Biochemist: What surface does this minibinder cover on its target, a WbqC family protein from a Rhodospirillaceae bacterium?

Target: MTCVAVIQPYFMPYAGYFRLFAAADEVVLYDCVQFPRRGRVHRNILPDSNSNPQWLTLPLQKANVEVKIRDLCFAEDAKQRMTQRTSRFPSLSTAPCELMSLINSPVGNVADYLEATLEMSCKLLDLPCNTTRSSLLELPPQLTGTQRIIAVANSLGADTYLNLSGGRHLYNESTFLKQGIKLKFLTEWHGSKWSILQHLASEDRALIARDIWAQC

Starting binder: QKLKELAKELKDILKALQYGESDLYSDGDSSDDDDDNGVDAAAKKYLEFQKELDEQYDDDDDDDDDEDIELFAKLLAEDDELLINIQIQYGDN

The predicted pose of the binder on its target:
């Protein structure tokens, strides 16, 4: 019995996202889809010096609107710009040096960076981190949507697809069951919606990790 | 043009998607090959709406000066898990 989660790689997502790492046997980073510029692949929200929510945004190389997540690249000056951007958030002054060194080193391929920062986050939260990328699986190229997810699950020998609670109405349980795959959804997340970076920078890291496990 | 009108339309779309209220966006006079499921229609509208907004996005922008982006970011943040799954189910590879 193997449980797989499938989710786009996000930049330092909220704590509820990490429940997939705790509860699934493998997390497939779904980097084969179009990059949504107003989503959270490349940015997240942290409190500024006045405790107001502000975006911390990765500096990306300009690309056309249809670019896929797997093809995102950082701007040439991204490291300098990111160092300036992170300096605007006072809570990060107490963050682990290893974490901030990684955060402030956005170079090259964005998906590589996102995977590395997710792995670092899991390490600091004492979570398992068994990941692969959908773009690296040998899937029939014509498959989309549910059929593509079924192909991902089959490629990994999974009989269970685990997902977050949002959007459960978008899934048809009978379609997956016909292919021998059980759908499971986590409960709604109750807790902080800040970027996990806020909590990794503070002394409440152990508390947020406990909350993650408790809501699996 | 009107930010409030766009935010209201987006909120109605998200409500239909989150609660499965298919009647909100299904008319039944669409293409015969399409699913008559109102959730499918709402998800397609959401993706079309998102593509329209993405064409206006400045890749170099820090989002500090854009009230339109701040409003839509709040709406998307409330349903971030929904965006994740709309793209998985309805997005193009």

Structural biologist: Mostly loops and strands. The binder's fourth helix lies along the target's Ile7, Tyr10, Tyr30 and Tyr171, while its second and third helices and an acidic loop cover a region containing target Arg37, Arg38, Arg43 and Trp55. Every structure and binding effect here is computed, so however believable, none is a measurement.

Biochemist: The first mutant combines the binder swaps L53A, I84M and N85Q. What happens?

Structural biologist: Computed binding goes up, making this the working design. Ala53 stops packing on target Arg38 but keeps its backbone hydrogen bond there. In helix 4, flexible Met84 retains target Ile7 and Tyr10 and packs against Gln8 instead of bonding to it. The longer Gln85 still hydrogen-bonds to target Asn163 and Tyr171, trading a bond to Gly166 for packing on Gly167. No swap can take sole credit.

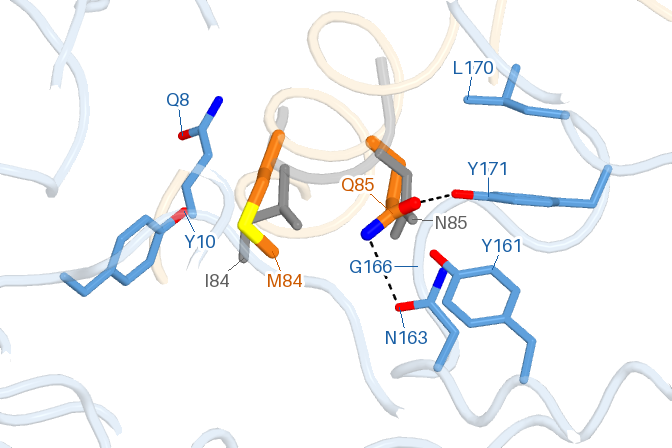
N85Q and I84M near target Gln8, Tyr10, Asn163 and Tyr171, with old side chains gray, new ones orange and target residues blue. Here and below, any dashes link polar atoms that lie close in one sampled model; some don't hold up in repeat predictions, and the text doesn't count them.

Biochemist: What about Q50E with N93E?

Structural biologist: Predicted affinity falls sharply. Gln50 in helix 2 rested on target Pro36, and terminal Asn93 touched target Lys68, Leu143 and Arg148. The mutant cannot be placed reliably, so its contacts offer no explanation.

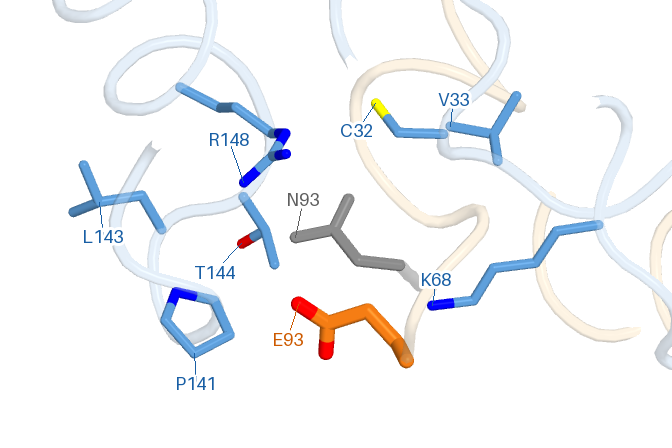
N93E laid onto the earlier design's pose, near target Lys68, Leu143 and Arg148.

Biochemist: And D54E with L76H?

Structural biologist: It outperforms in silico, and both swaps carry forward. Glu54 in helix 2 keeps the aspartate's packing and hydrogen bond at target Arg37, and its extra length reaches Pro36. Loop position 76 only grazes target Lys193 either way, so I suspect the glutamate matters more.

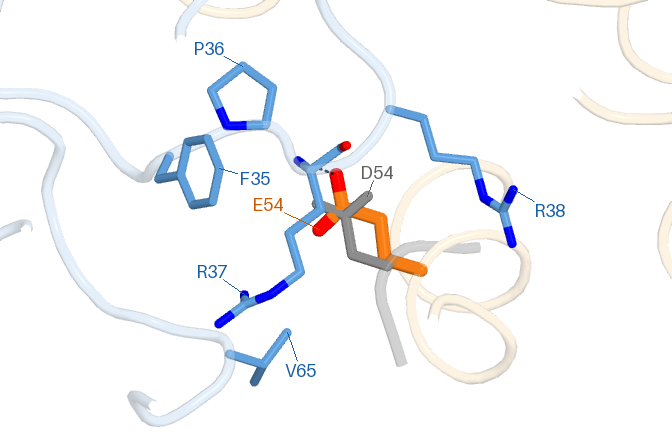
D54E beside target Pro36, Arg37 and Arg38.

Biochemist: How do A73P and D80L fare?

Structural biologist: Computed binding goes down. Leu80 in helix 4 still touches target Arg40, but cannot make the aspartate's salt bridge to it or hydrogen bond to Tyr10. Proline, awkward in helix 3, loses Ala73's contacts with target Arg40 and Trp55. Either could be responsible.

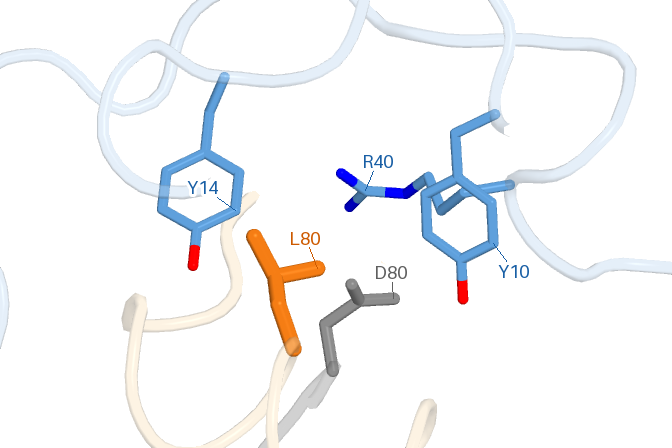
D80L with target Tyr10, Tyr14 and Arg40.

Biochemist: Suppose we combine Q18D, D80P and I88L?

Structural biologist: That underperforms badly in silico, with no trustworthy placement. Gln18 hardly met target His169, whereas Ile88 nestled against target Gln8, Tyr30 and Ile149. Pro80 removes the charge facing target Arg40 and may distort helix 4, though I cannot separate the effects.

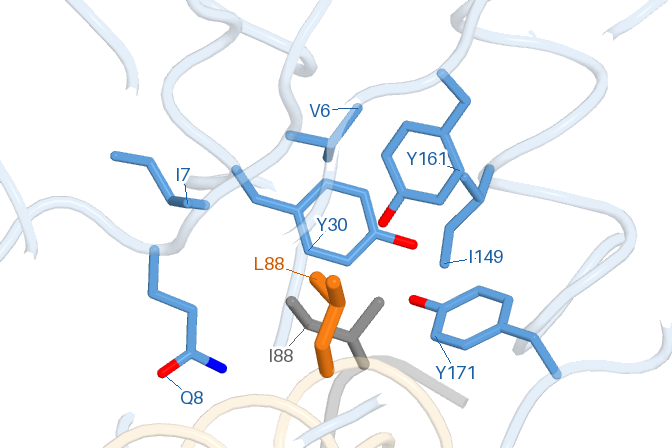
I88L among target Ile7, Gln8, Tyr30 and Ile149.

Biochemist: What do Q18N and I69G do?

Structural biologist: Predicted affinity holds about level, and the working design stays. Position 18 in helix 1 remains marginal to target His169. In helix 3, Ile69 only brushed target Pro53, Gln54 and Trp55, while glycine makes a backbone hydrogen bond to Trp55. Neither original side chain seems to contribute much.

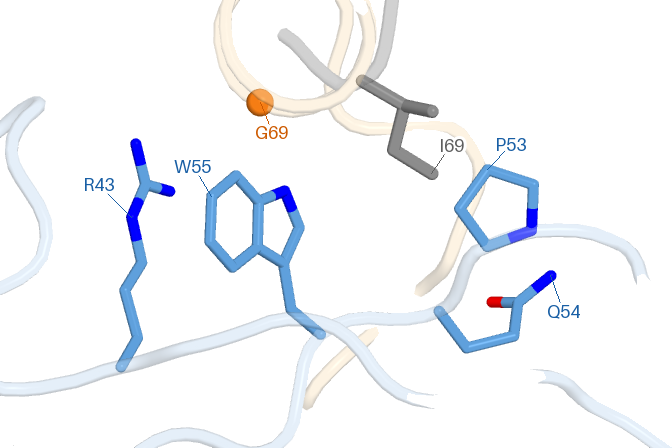
I69G near target Pro53, Gln54 and Trp55.

Biochemist: And D80E together with N93Q?

Structural biologist: Predicted affinity rises, so this becomes the working design. Glu80 keeps the salt bridge to target Arg40 but gives up Tyr10, and Gln93 has none of the asparagine's lasting contacts. Those losses don't explain a gain. Helix 2 also exchanges contacts, with binder Phe49 and Gln50 now engaging target Arg38, which may help.

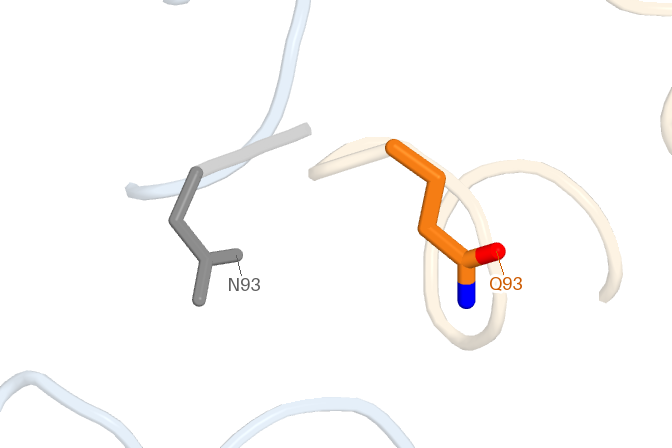
N93Q, with the old binder laid onto the new pose and no target residue close enough to draw.

Biochemist: Where do A53L, E54N and M84L lead?

Structural biologist: The mutant underperforms in silico. Binder position 53 still packs on target Arg38, position 54 on Arg37 and Val65, and position 84 on Ile7, Gln8 and Tyr10. Leu84 even adds a backbone bond to Gln8. Branched leucine may fit less comfortably than methionine, but these contacts leave the decline unexplained.

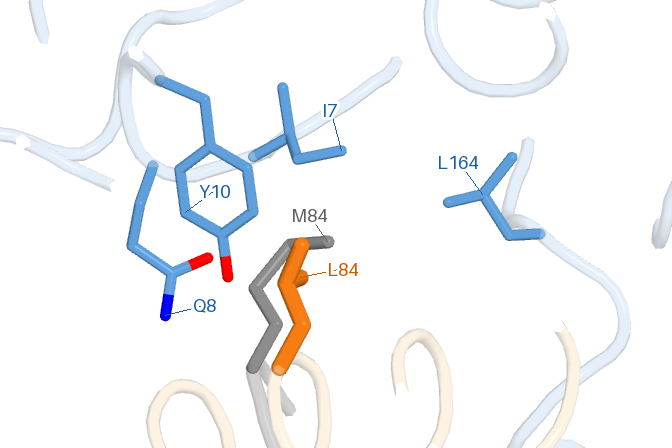
M84L against target Ile7, Gln8 and Tyr10.

Biochemist: How about Q50I with Q87R?

Structural biologist: Computed binding is essentially unchanged, so neither is kept. Ile50 stays on target Arg38 but cannot reproduce glutamine's hydrogen bonds to the Arg37 and Arg38 backbone. Binder Ala53 and Glu54 regain bonds there, perhaps compensating. In helix 4, Arg87 keeps target Gln34 and Pro36, exchanging Gln8 for Val33.

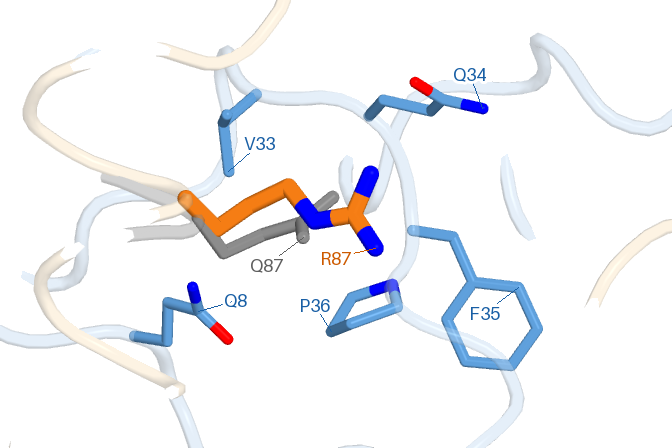
Q87R near target Gln8, Val33, Gln34 and Pro36.

Biochemist: What comes of D60T and I69Y?

Structural biologist: Predicted affinity falls. Loop residue Thr60 gains a backbone bond to target Arg81, where aspartate had no stable partner. Ile69 packs on target Ile45, Pro53, Gln54 and Trp55 in the working design; tyrosine keeps only Trp55 and adds Arg43. Binder Asp68 loses its bond to Trp55, so the bulky ring may disturb that patch.

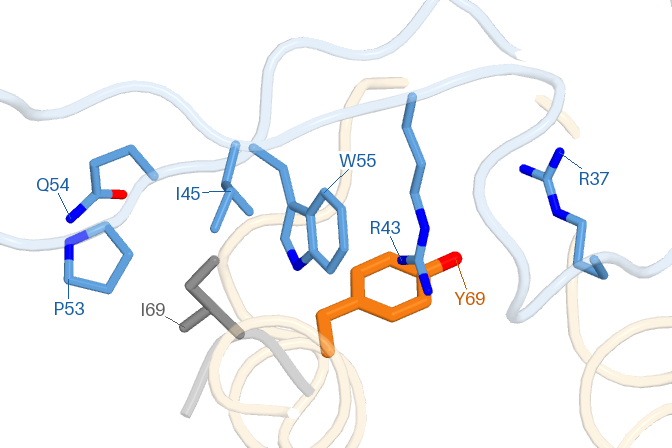
I69Y near target Arg43, Ile45, Pro53 and Trp55.

Biochemist: And A73V with E80K?

Structural biologist: Computed binding goes down steeply. Val73 sits on target Pro53 just as alanine did. Lys80 bonds to the backbone of target Lys193, but replaces the salt bridge with a positive charge beside Arg40. Repulsion is the likely culprit, consistent with the other mutants lacking an acid here.

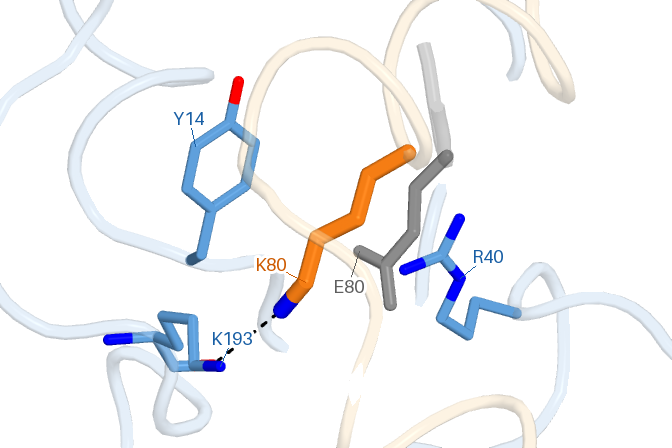
E80K with target Tyr14, Arg40 and Lys193.

Biochemist: What is the result for A77S and L82A?

Structural biologist: They underperform in silico. Both lie in helix 4, where Ser77 touches target Tyr14 instead of Trp189. Leu82 covered target Gly167, His169 and Leu170, a surface that alanine scarcely reaches. Lost hydrophobic packing is a reasonable explanation, though the serine may contribute.

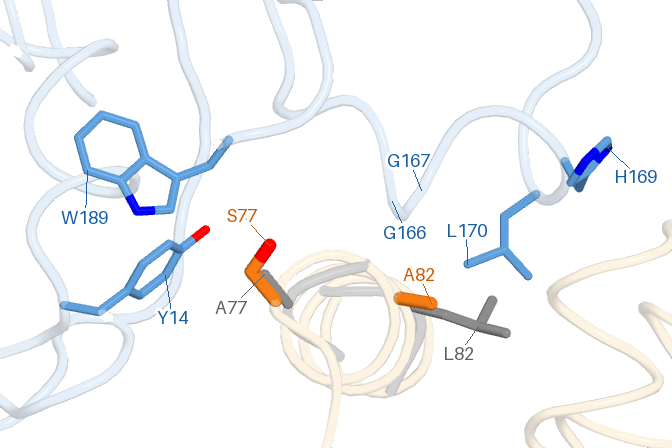
L82A and A77S near target Tyr14, Gly167, His169, Leu170 and Trp189.

Biochemist: Does I69A with K74M change anything?

Structural biologist: Predicted affinity barely moves, and we keep the working design. Ala69 retains target Gln54 and Trp55 while releasing Ile45 and Pro53, which binder Ala73 and Glu70 respectively pick up. Position 74 merely skims target Lys193 with either side chain. As with glycine, a small residue at 69 appears tolerated.

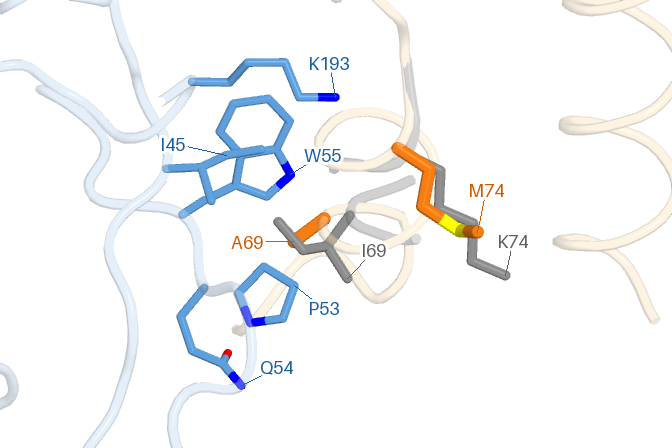
I69A and K74M near target Ile45, Pro53, Gln54, Trp55 and Lys193.

Biochemist: What about D68E and M84A?

Structural biologist: Computed binding goes down. Loop residue Glu68 preserves the salt bridges to target Arg38 and Arg43 but loses aspartate's hydrogen bond and packing with Trp55. Ala84 makes a backbone bond to target Gln8, yet cannot fill methionine's place against Ile7 and Tyr10. Both losses could matter.

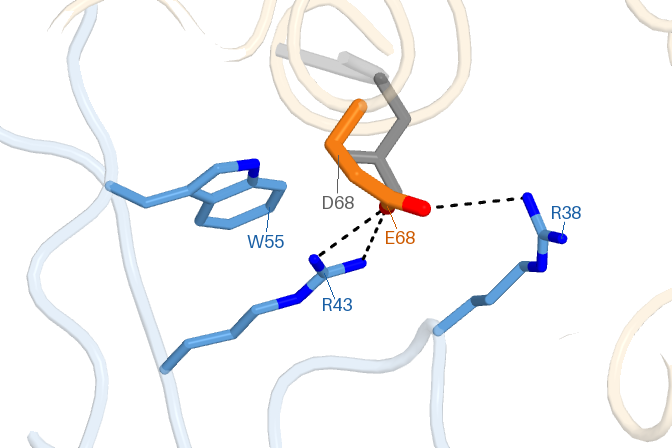
D68E with target Arg38, Arg43 and Trp55.

Biochemist: And D63T with D66G in the acidic loop?

Structural biologist: It performs about the same in silico and isn't adopted. Asp63 had no persistent contact, and threonine just grazes target Arg88. Position 66 stays at the fringe of target Trp55. These unpaired acids seem dispensable.

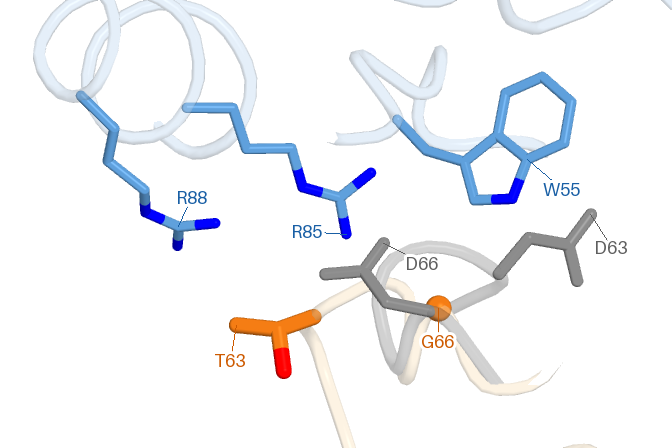
D63T and D66G near target Trp55, Arg85 and Arg88, with the old binder laid onto the new pose.

Biochemist: How does the mutant with A73L, Q85K and Q89T do?

Structural biologist: Predicted affinity falls a long way. Leu73 still packs on target Pro53. Lys85 lies against target Tyr171 but loses glutamine's hydrogen bonds to it and Asn163. Short Thr89 gives up bonds to target Thr146 and Tyr171. Dismantling this polar network on helix 4 probably accounts for much of the drop.

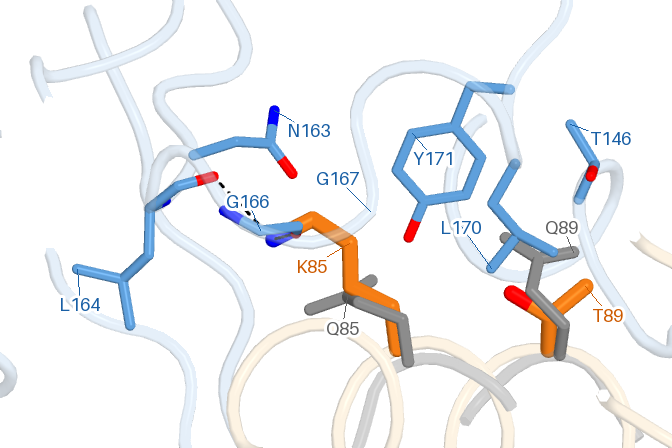
Q85K and Q89T near target Thr146, Asn163 and Tyr171.

Biochemist: What happens with A53D and E54M?

Structural biologist: Computed binding stays roughly where it was, so neither carries forward. Asp53 loses alanine's packing on target Arg38 without forming a salt bridge. Met54 rests on target Arg37 and Val65 as glutamate did, suggesting that reach matters more than charge there.

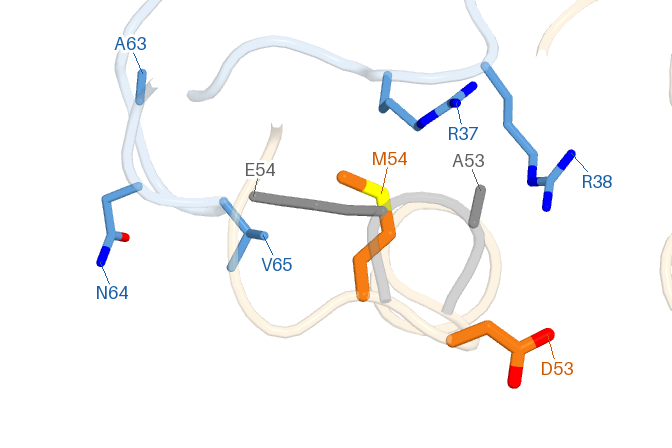
E54M and A53D near target Arg37, Arg38 and Val65.

Biochemist: Which design comes out best overall?

Structural biologist: The one carrying L53A, D54E, L76H, D80E, I84M, N85Q and N93Q. It far outperforms the start in silico, with a confidently predicted interface.

Final binder: QKLKELAKELKDILKALQYGESDLYSDGDSSDDDDDNGVDAAAKKYLEFQKEAEEQYDDDDDDDDDEDIELFAKLHAEDEELLMQIQIQYGDQ

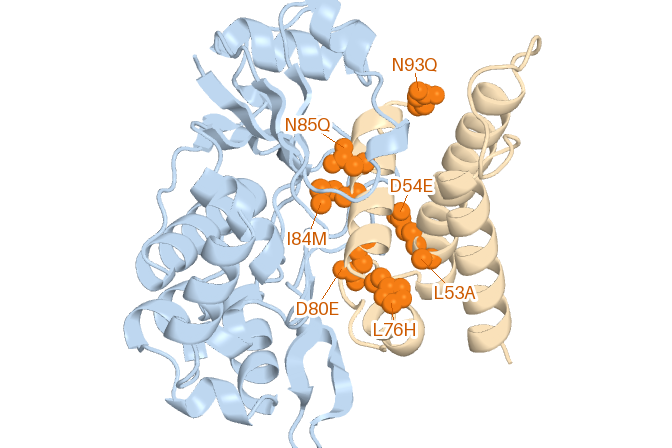
The whole final complex, with the target pale blue, the binder pale orange and side chains that differ from the start as orange spheres.

Biochemist: So what does this target want from a binder?

Structural biologist: The predictions favor a fourth helix that mixes charge, packing and hydrogen bonds, although the swaps came in groups, so each preference is an inference. Binder position 80 suits an acid facing target Arg40. Glutamines at 85 and 89 bond to target Asn163, Thr146 and Tyr171. Hydrophobic Leu82, Met84 and Ile88 cover the target around Leu170, Tyr10 and Ile149, respectively.

Elsewhere, they favor binder Asp68 meeting target Arg38, Arg43 and Trp55, and a long side chain at 54 against target Arg37. Binder positions 63, 66 and 74 look permissive. They argue against lysine, leucine or proline at 80, trimming 82 or 84 to alanine, replacing the paired glutamines, and a bulky ring at 69.